# Substitutions at a nanobody–phosphatase interface

The target was a tyrosine specific protein phosphatases domain-containing protein from Bacillales.

Target sequence: MDQKYNELVKGRIFIGGAEDTEVVVVNEPIDVVVDVRVKGRDEATPYNYIHTPIADESKKIAESIQTGVKKVVEAYQQGENVYIHCGSGNGRASVMAVATLMELGHAKNLEDAELMIKAIRPTANVRTNMKEALTKLYK

Starting nanobody: DVQLQASGGGSVQAGGSLRLSCVASQNKLSLFNNGWYRQVPGSQRERVALILKDVIAYAGSVEGRFTISRDNAKNSIYLQMNNLKPEDSAVYYCRADSNKLYWGQGTQVTVSS

Here is the predicted structure of the unmutated complex.
Amino acid sequence: MDQKYNELVKGRIFIGGAEDTEVVVVNEPIDVVVDVRVKGRDEATPYNYIHTPIADESKKIAESIQTGVKKVVEAYQQGENVYIHCGSGNGRASVMAVATLMELGHAKNLEDAELMIKAIRPTANVRTNMKEALTKLYK
Amino acid sequence: DVQLQASGGGSVQAGGSLRLSCVASQNKLSLFNNGWYRQVPGSQRERVALILKDVIAYAGSVEGRFTISRDNAKNSIYLQMNNLKPEDSAVYYCRADSNKLYWGQGTQVTVSS
Repeated sequence: MDQKYNELVKGRIFIGGAEDTEVVVVNEPIDVVVDVRVKGRDEATPYNYIHTPIADESKKIAESIQTGVKKVVEAYQQGENVYIHCGSGNGRASVMAVATLMELGHAKNLEDAELMIKAIRPTANVRTNMKEALTKLYK
Repeated sequence: DVQLQASGGGSVQAGGSLRLSCVASQNKLSLFNNGWYRQVPGSQRERVALILKDVIAYAGSVEGRFTISRDNAKNSIYLQMNNLKPEDSAVYYCRADSNKLYWGQGTQVTVSS
């Protein structure tokens, strides 16, 4: 079966789309699911769930990324394994993945982080407004 | 909030069997992610077994020896542990994930050579 999620940090942090969440929880020892969509899930989930939306409004994008990445890094540092997702796994999930690599010191700069994400998930696409926000956070 | 009570630990010789039980005190376990975890002092907790809906998964180190099951009428999950090895000695915890993550208190399993 084709793998629809990817390892961002081996054994610890994974990225993908919303529809793959239960497969990821079964296949990997996930402790927390972090949903970065603007609109999260409306109903109960059979997993530990955090909704930390990356905003659409340009003025709020950088702050929303910063809020979400702090939660991802905190969970990771406490020994928890994390799944980060948006709708398709190609947009906001990739944005949060870039921020996560920067916070953990795994990427030298934003360009390096984007290349690392593209290497594991070729369909990843960090939109211009999101890239501008990331530049404000990590110049 | 869900409170979980794990029981059934004890001491056995290698090759023996134990059955762990976990019961929820105030909420239903049914329809959600349920699992067993274990921890050796100084190590991280590791997932041993999981039931999510109709899907069951095991850690490779216990596959074929351990069986997770759930009894919805009794609001309980179980871990049947057969052919136990000294490496299986640990504190075992049950966990339920239902929007949040809930841990039971541990039950000690000790397997002597």

All structures and outcomes here were computed, and none was checked by experiment.

## CDR3 and CDR2

The first design carried L101→P in the binder's CDR3 (numbering is sequential along each chain). Predicted binding improved, and this design became the current lead. Leucine had rested against target D31 and N48, whereas proline kept only N48. Elsewhere, binder N33 gained a hydrogen bond to the backbone of target P46, binder Q44 met target G79, and binder L50 met target V25, while binder R95 lost its bond to the backbone of target I30. Proline restricts backbone motion, so it may have helped by settling the loop.

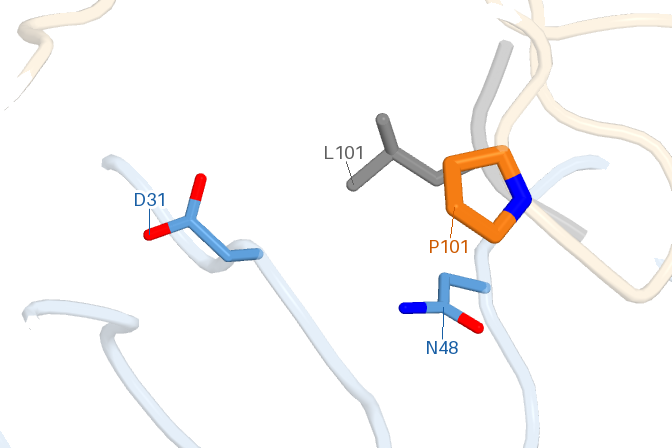
L101→P is shown near target D31 and N48, with the old side chain gray, the new one orange and target residues blue. Dashes in these pictures mark polar contacts in a single prediction; the description keeps to bonds found in a majority of the models.

The binder bearing V55→S, in CDR2, was predicted to underperform the current lead by a wide margin. Valine had lain against V26 on a target helix, and the serine variant could not be placed reliably on the target. This particular lead may have depended on that nonpolar contact, though no dependable structure was available to confirm it.

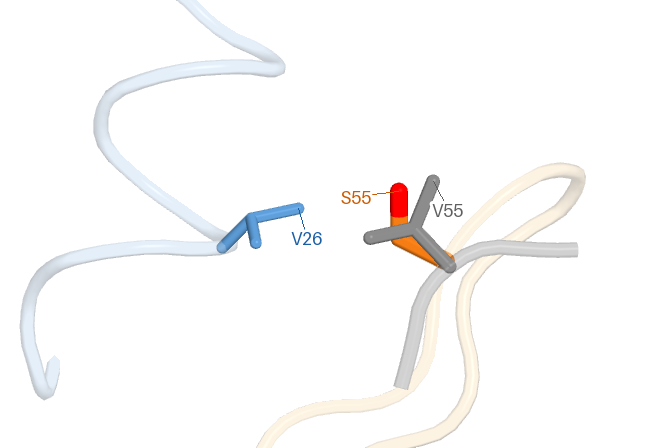
V55→S is shown beside target V26.

With V55→I at the same position, the binder was expected to bind less avidly, and valine stayed. Isoleucine touched target V26 just as valine had, so the contacts did not explain the decline. Adding a carbon to this hydrophobic side chain brought no reward.

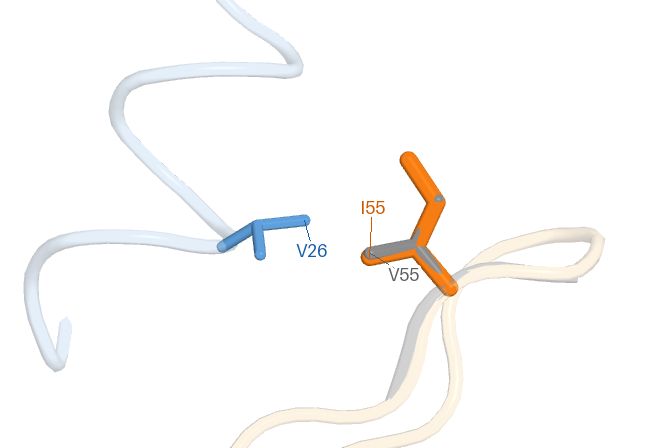
V55→I is shown beside target V26.

The modelled grip of the K100→F variant, altered in CDR3, loosened greatly. Lysine had only grazed target Y47 and N48, yet phenylalanine left the binder without a credible binding arrangement. A flexible, charged side chain may have suited this edge of the interface better than a bulky aromatic ring.

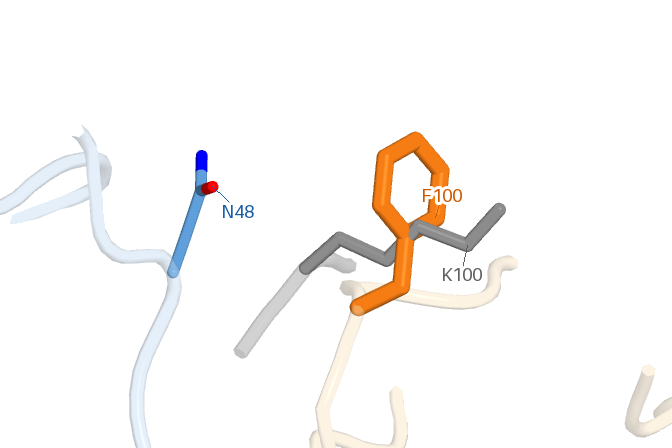
K100→F is shown near target N48, with the variant laid onto the earlier design's pose.

## CDR1 and CDR3 along the target loop

Predicted binding with F32→R, in CDR1, worsened sharply. Both phenylalanine and arginine merely brushed target P46, so direct contacts offered no explanation. The ring might have supported the shape of CDR1, a job that a long, charged side chain would do poorly.

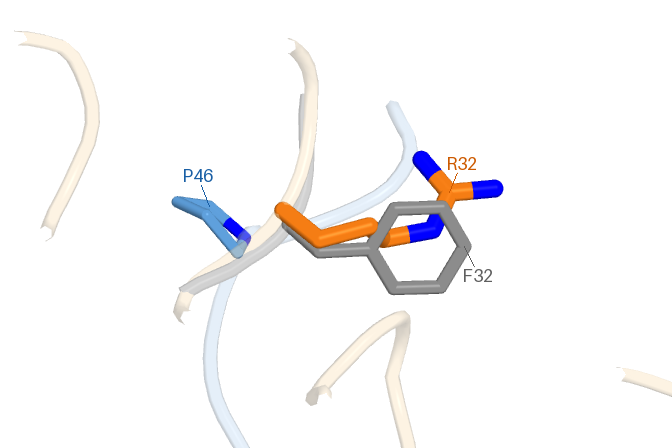
F32→R is shown near target P46.

The binder bearing both N33→V in CDR1 and N99→M in CDR3 fell far below the current lead in the predictions. Binder N33 had rested on target P46 and hydrogen-bonded to its backbone. Binder N99 had lain against target A44, hydrogen-bonded to target T45, and paired its backbone with those of target T45, Y47 and Y49. The variant had no trustworthy placement. Neither new side chain offered asparagine's polar amide, but the blame could not be assigned to either alone.

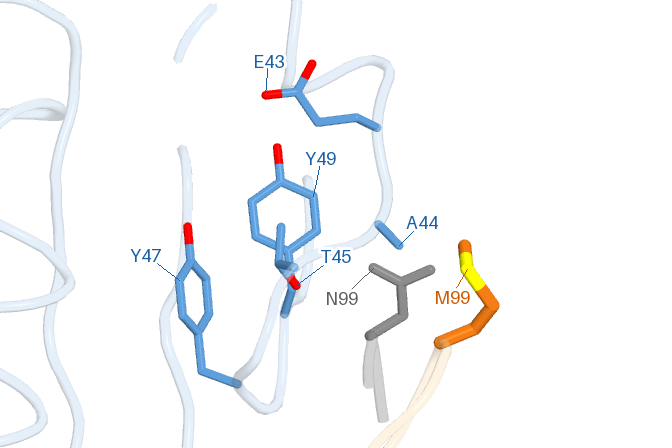
N99→M is shown with target E43, A44, T45, Y47 and Y49, with the variant laid onto the earlier design's pose.

With N33→M and K100→G together, the binder was expected to bind far less avidly. Methionine made no lasting target contact, giving up asparagine's hold on target P46, while glycine skimmed target Y47 and N48 as lysine had. Binder L50 also parted from target V25, and binder A57 from target V26. These losses in CDR2 suggested a wider shift, which either substitution could have caused. The current lead still carried only L101→P.

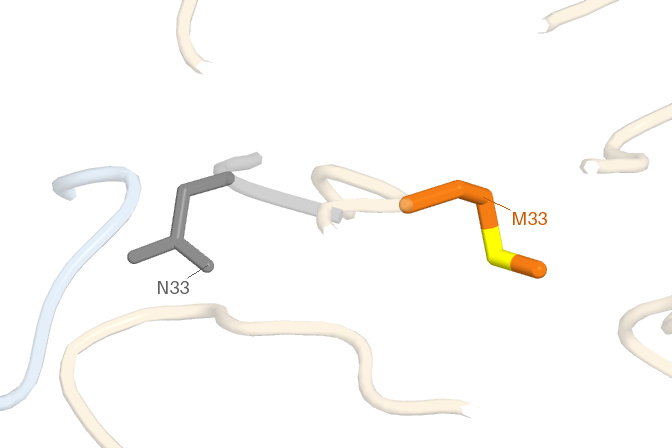
N33→M is shown with the old binder laid onto the new pose and no target residue close enough to draw.

The computed grip of the S98→Y variant, altered in CDR3, tightened, making it the current lead. Serine had hovered at the margin of target A44, T45 and Y47, whereas tyrosine settled against A44. The larger side chain probably reached a surface that serine could not cover. The gain came despite the loss of the hydrogen bond from binder N33 to target P46, and of packing between binder L50 and target V25 and between binder D97 and target N48.

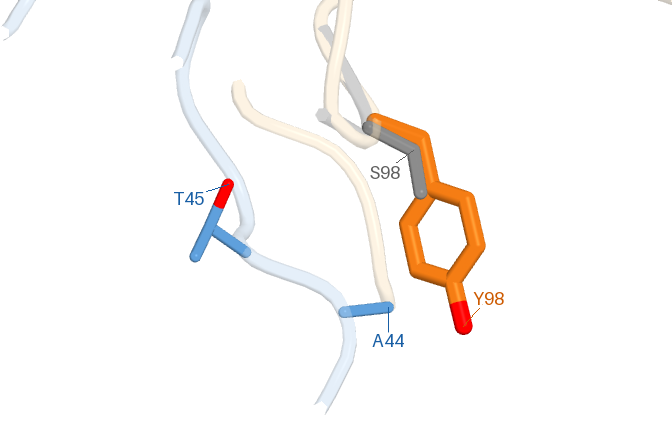
S98→Y is shown with target A44 and T45.

Predicted binding with N33→G in CDR1 and V55→S in CDR2 improved, and both were carried forward alongside P101 and Y98. Glycine exchanged packing on target P46 for a backbone-to-backbone hydrogen bond with it, and serine kept valine's contact with target V26. Binder Y37 gained a hydrogen bond to target D31, binder L50 regained target V25, and binder L52 traded target V26 for P46. Binder R95 lost its salt bridge to target D31, and binder D97 its bond to the backbone of target N48.

V55→S alone had fared very badly, so its effect evidently depended on context. Glycine may have let CDR1 sit in a way that made valine dispensable, but binder Y98 had also arrived in the meantime, and no design separated these influences.

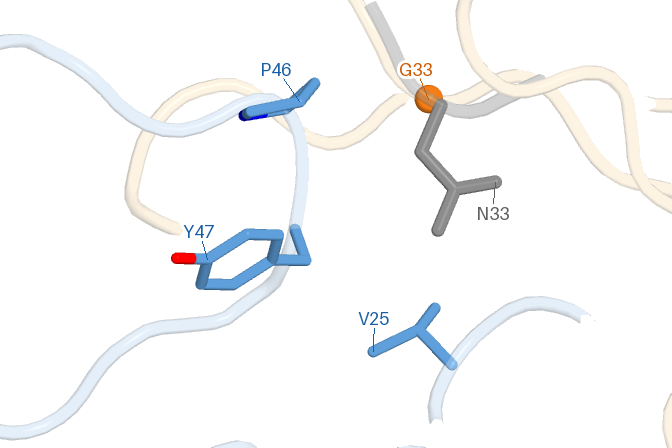
N33→G is shown with target V25, P46 and Y47.

The binder bearing N99→G in CDR3 was predicted to perform like the current lead, and asparagine was retained. Glycine lost the packing on target A44 and some hydrogen bonding to target T45, but preserved the backbone pairing with target T45 and Y49. Binder D97 gained packing and a hydrogen bond at target N48, and binder L52 recovered target V26. The main chain seemed to do much of the work here, with the new contacts perhaps covering the rest.

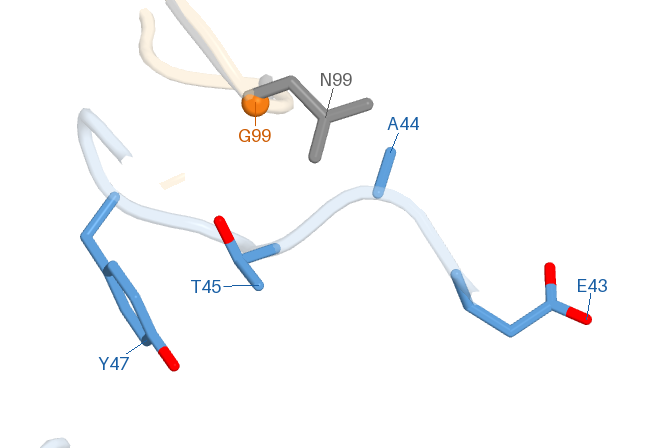
N99→G is shown with target E43, A44, T45 and Y47.

## CDR2 against the target helix

The modelled grip of the variant with S55→G and A57→S, both in CDR2, loosened drastically. Both original residues had leaned on target V26, and after the change no convincing complex emerged. Removing one side chain and making the other polar may have left that valine poorly covered, although the two effects could not be told apart.

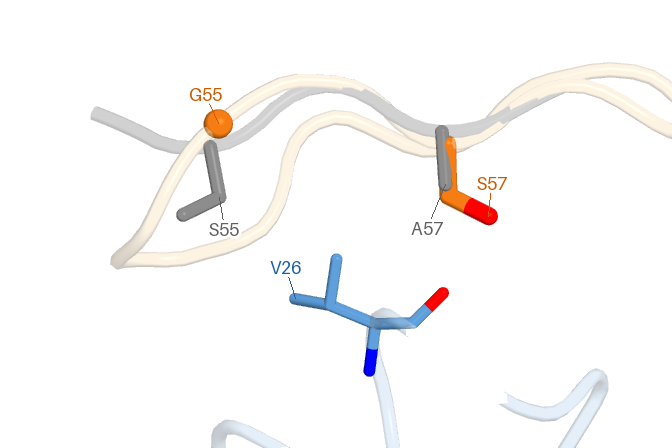
A57→S and S55→G are shown near target V26, with the variant laid onto the earlier design's pose.

Predicted binding with L52→F, also in CDR2, held about level, and leucine stayed. Leucine had touched target E22, V25 and P46, and the ring extended that reach to target V26 and Y47. Binder R95 recovered its salt bridge with target D31, and binder N99 its backbone bond with target Y47. However, binder Y37 lost its bond to target D31, and binder L50 left target V26. The gains and losses apparently cancelled.

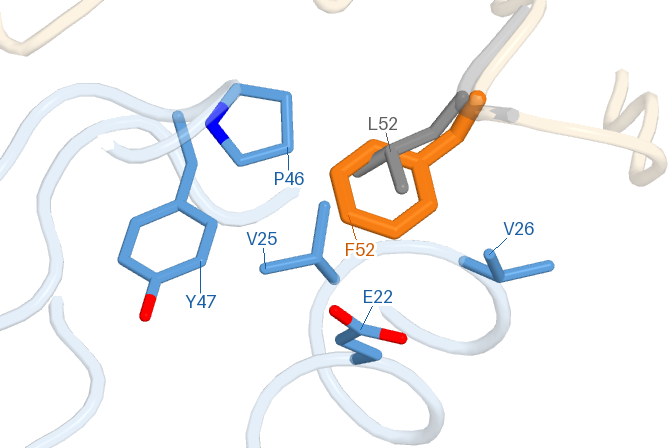
L52→F is shown with target E22, V25, V26, P46 and Y47.

The binder bearing A57→E in CDR2 was predicted to underperform the current lead severely. Alanine's methyl group had sat against target V26, while the glutamate variant found no reliable seat. A longer, charged side chain was probably costly to bury there, and the acidic target E28 nearby may have repelled it.

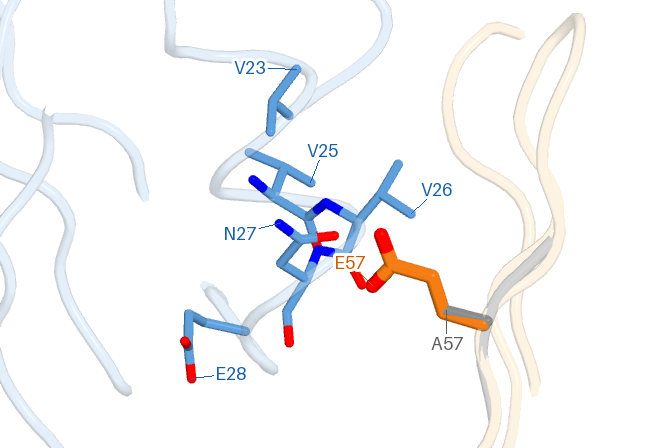
A57→E is shown with target V23, V25, V26, N27 and E28, with the variant laid onto the earlier design's pose.

## Around the target loop from A44 to N48

With Y98→G and N99→D in CDR3, the binder was expected to bind much less avidly. Glycine gave up tyrosine's packing on target A44 and only skirted target T45 and Y47. Aspartate held no stable contact, losing even the backbone pairing with target T45 and Y49, although binder D97 gained packing on target N48. Loss of the ring, added flexibility or the new charge could each have displaced this stretch of CDR3.

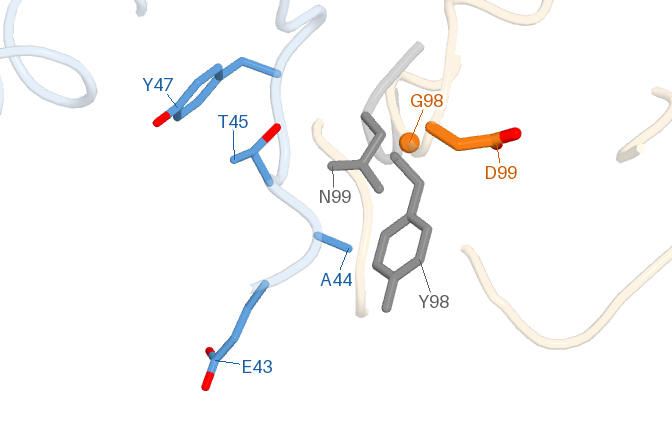
N99→D and Y98→G are shown with target E43, A44, T45 and Y47.

The computed grip of the G33→M variant, altered in CDR1, neither tightened nor loosened appreciably, so glycine remained. Methionine kept the backbone bond with target P46 and added packing on target V25 and Y47. Binder L52, R95 and D97 regained their respective links to target V26, D31 and N48, but binder Y37 lost target D31, and binder L50 and L52 lost target V25. Position 33 thus had room for a large side chain, suggesting that the earlier N33→M design had suffered from K100→G or from its different background.

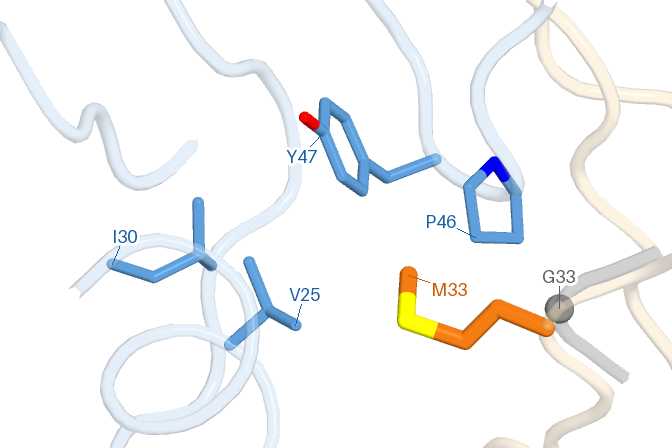
G33→M is shown with target V25, I30, P46 and Y47.

Predicted binding with L31→I in CDR1 held, and the current lead was unchanged. Both isomers scarcely reached target P46, and no other contact shifted, as might be expected of a conservative substitution at the rim of an interface.

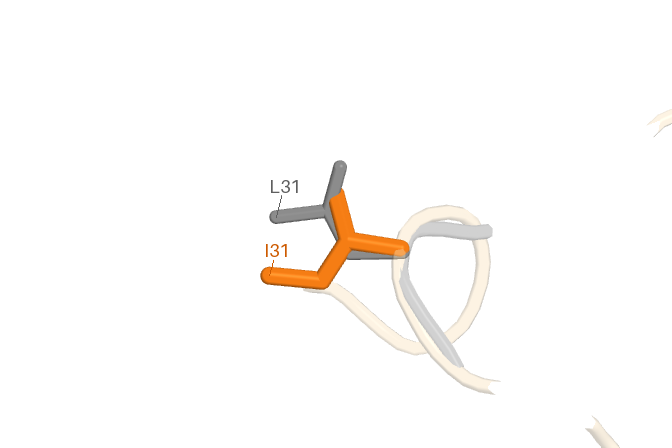
L31→I is shown with no target residue close enough to draw.

The binder bearing D97→V and K100→N, both in CDR3, fell far short of the current lead in the predictions. Aspartate had rested on target Y47, and valine spread across target P46, Y47 and N48. Asparagine kept only lysine's faint contact with target N48. The broader packing did not explain the decline. Two charges had been removed together, and either might have mattered to the loop's shape.

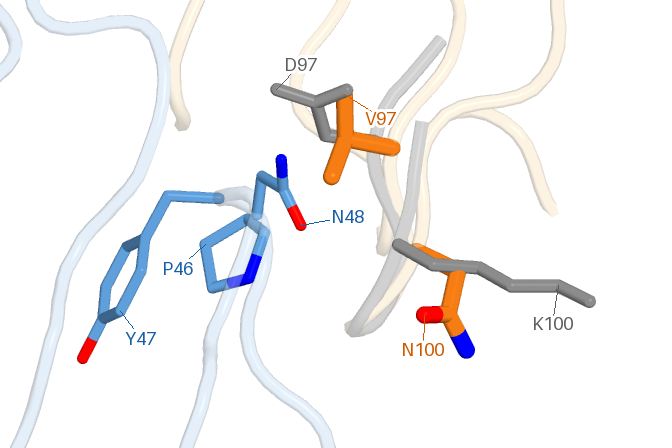
D97→V and K100→N are shown with target P46, Y47 and N48.

## The whole interface

The best design combined N33→G, V55→S, S98→Y and L101→P. It was predicted to bind far better than the starting nanobody, through a confidently modelled interface.

Final sequence: DVQLQASGGGSVQAGGSLRLSCVASQNKLSLFGNGWYRQVPGSQRERVALILKDSIAYAGSVEGRFTISRDNAKNSIYLQMNNLKPEDSAVYYCRADYNKPYWGQGTQVTVSS

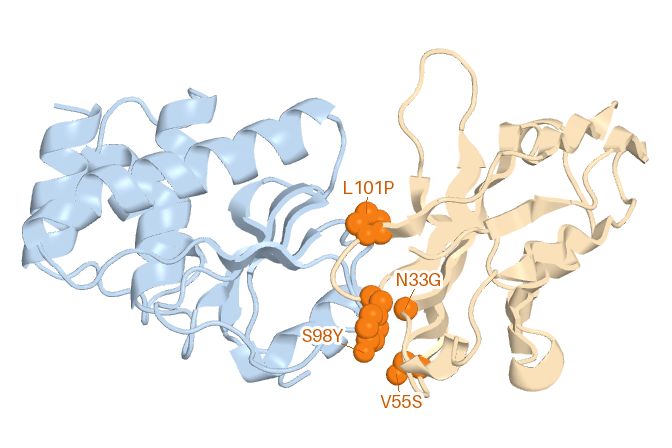
The final complex is shown with the target pale blue, the binder pale orange and the side chains that differ from the start as orange spheres.

Along the target's A44 to Y49 stretch, the predictions favored backbone hydrogen bonds from binder positions 33 and 99, flanked by tyrosine at 98 and proline at 101. Glycine or methionine served at 33, and asparagine or glycine at 99, where those backbone bonds survived. Against target V25 and V26, they favored nonpolar cover from binder L50, leucine or phenylalanine at 52, and a small alanine at 57. Binder position 55 preferred valine to isoleucine, and serine succeeded only in designs that also carried changes at 33 and 98.

Other contacts persisted but were never tested by substitution: binder K53 formed a salt bridge with target E22, binder framework residue R47 bonded to the backbones of target V25, V26 and E28, and binder R95 stayed beside target D31.

The predictions argued against glutamate at binder position 57, arginine at 32, and the paired substitutions that disrupted 55 with 57 or 98 with 99. They also favored keeping binder K100, since every design that replaced it fared far worse, although only K100→F tested it alone. Light contact did not make a residue safe to change, and extra packing did not guarantee better predicted binding.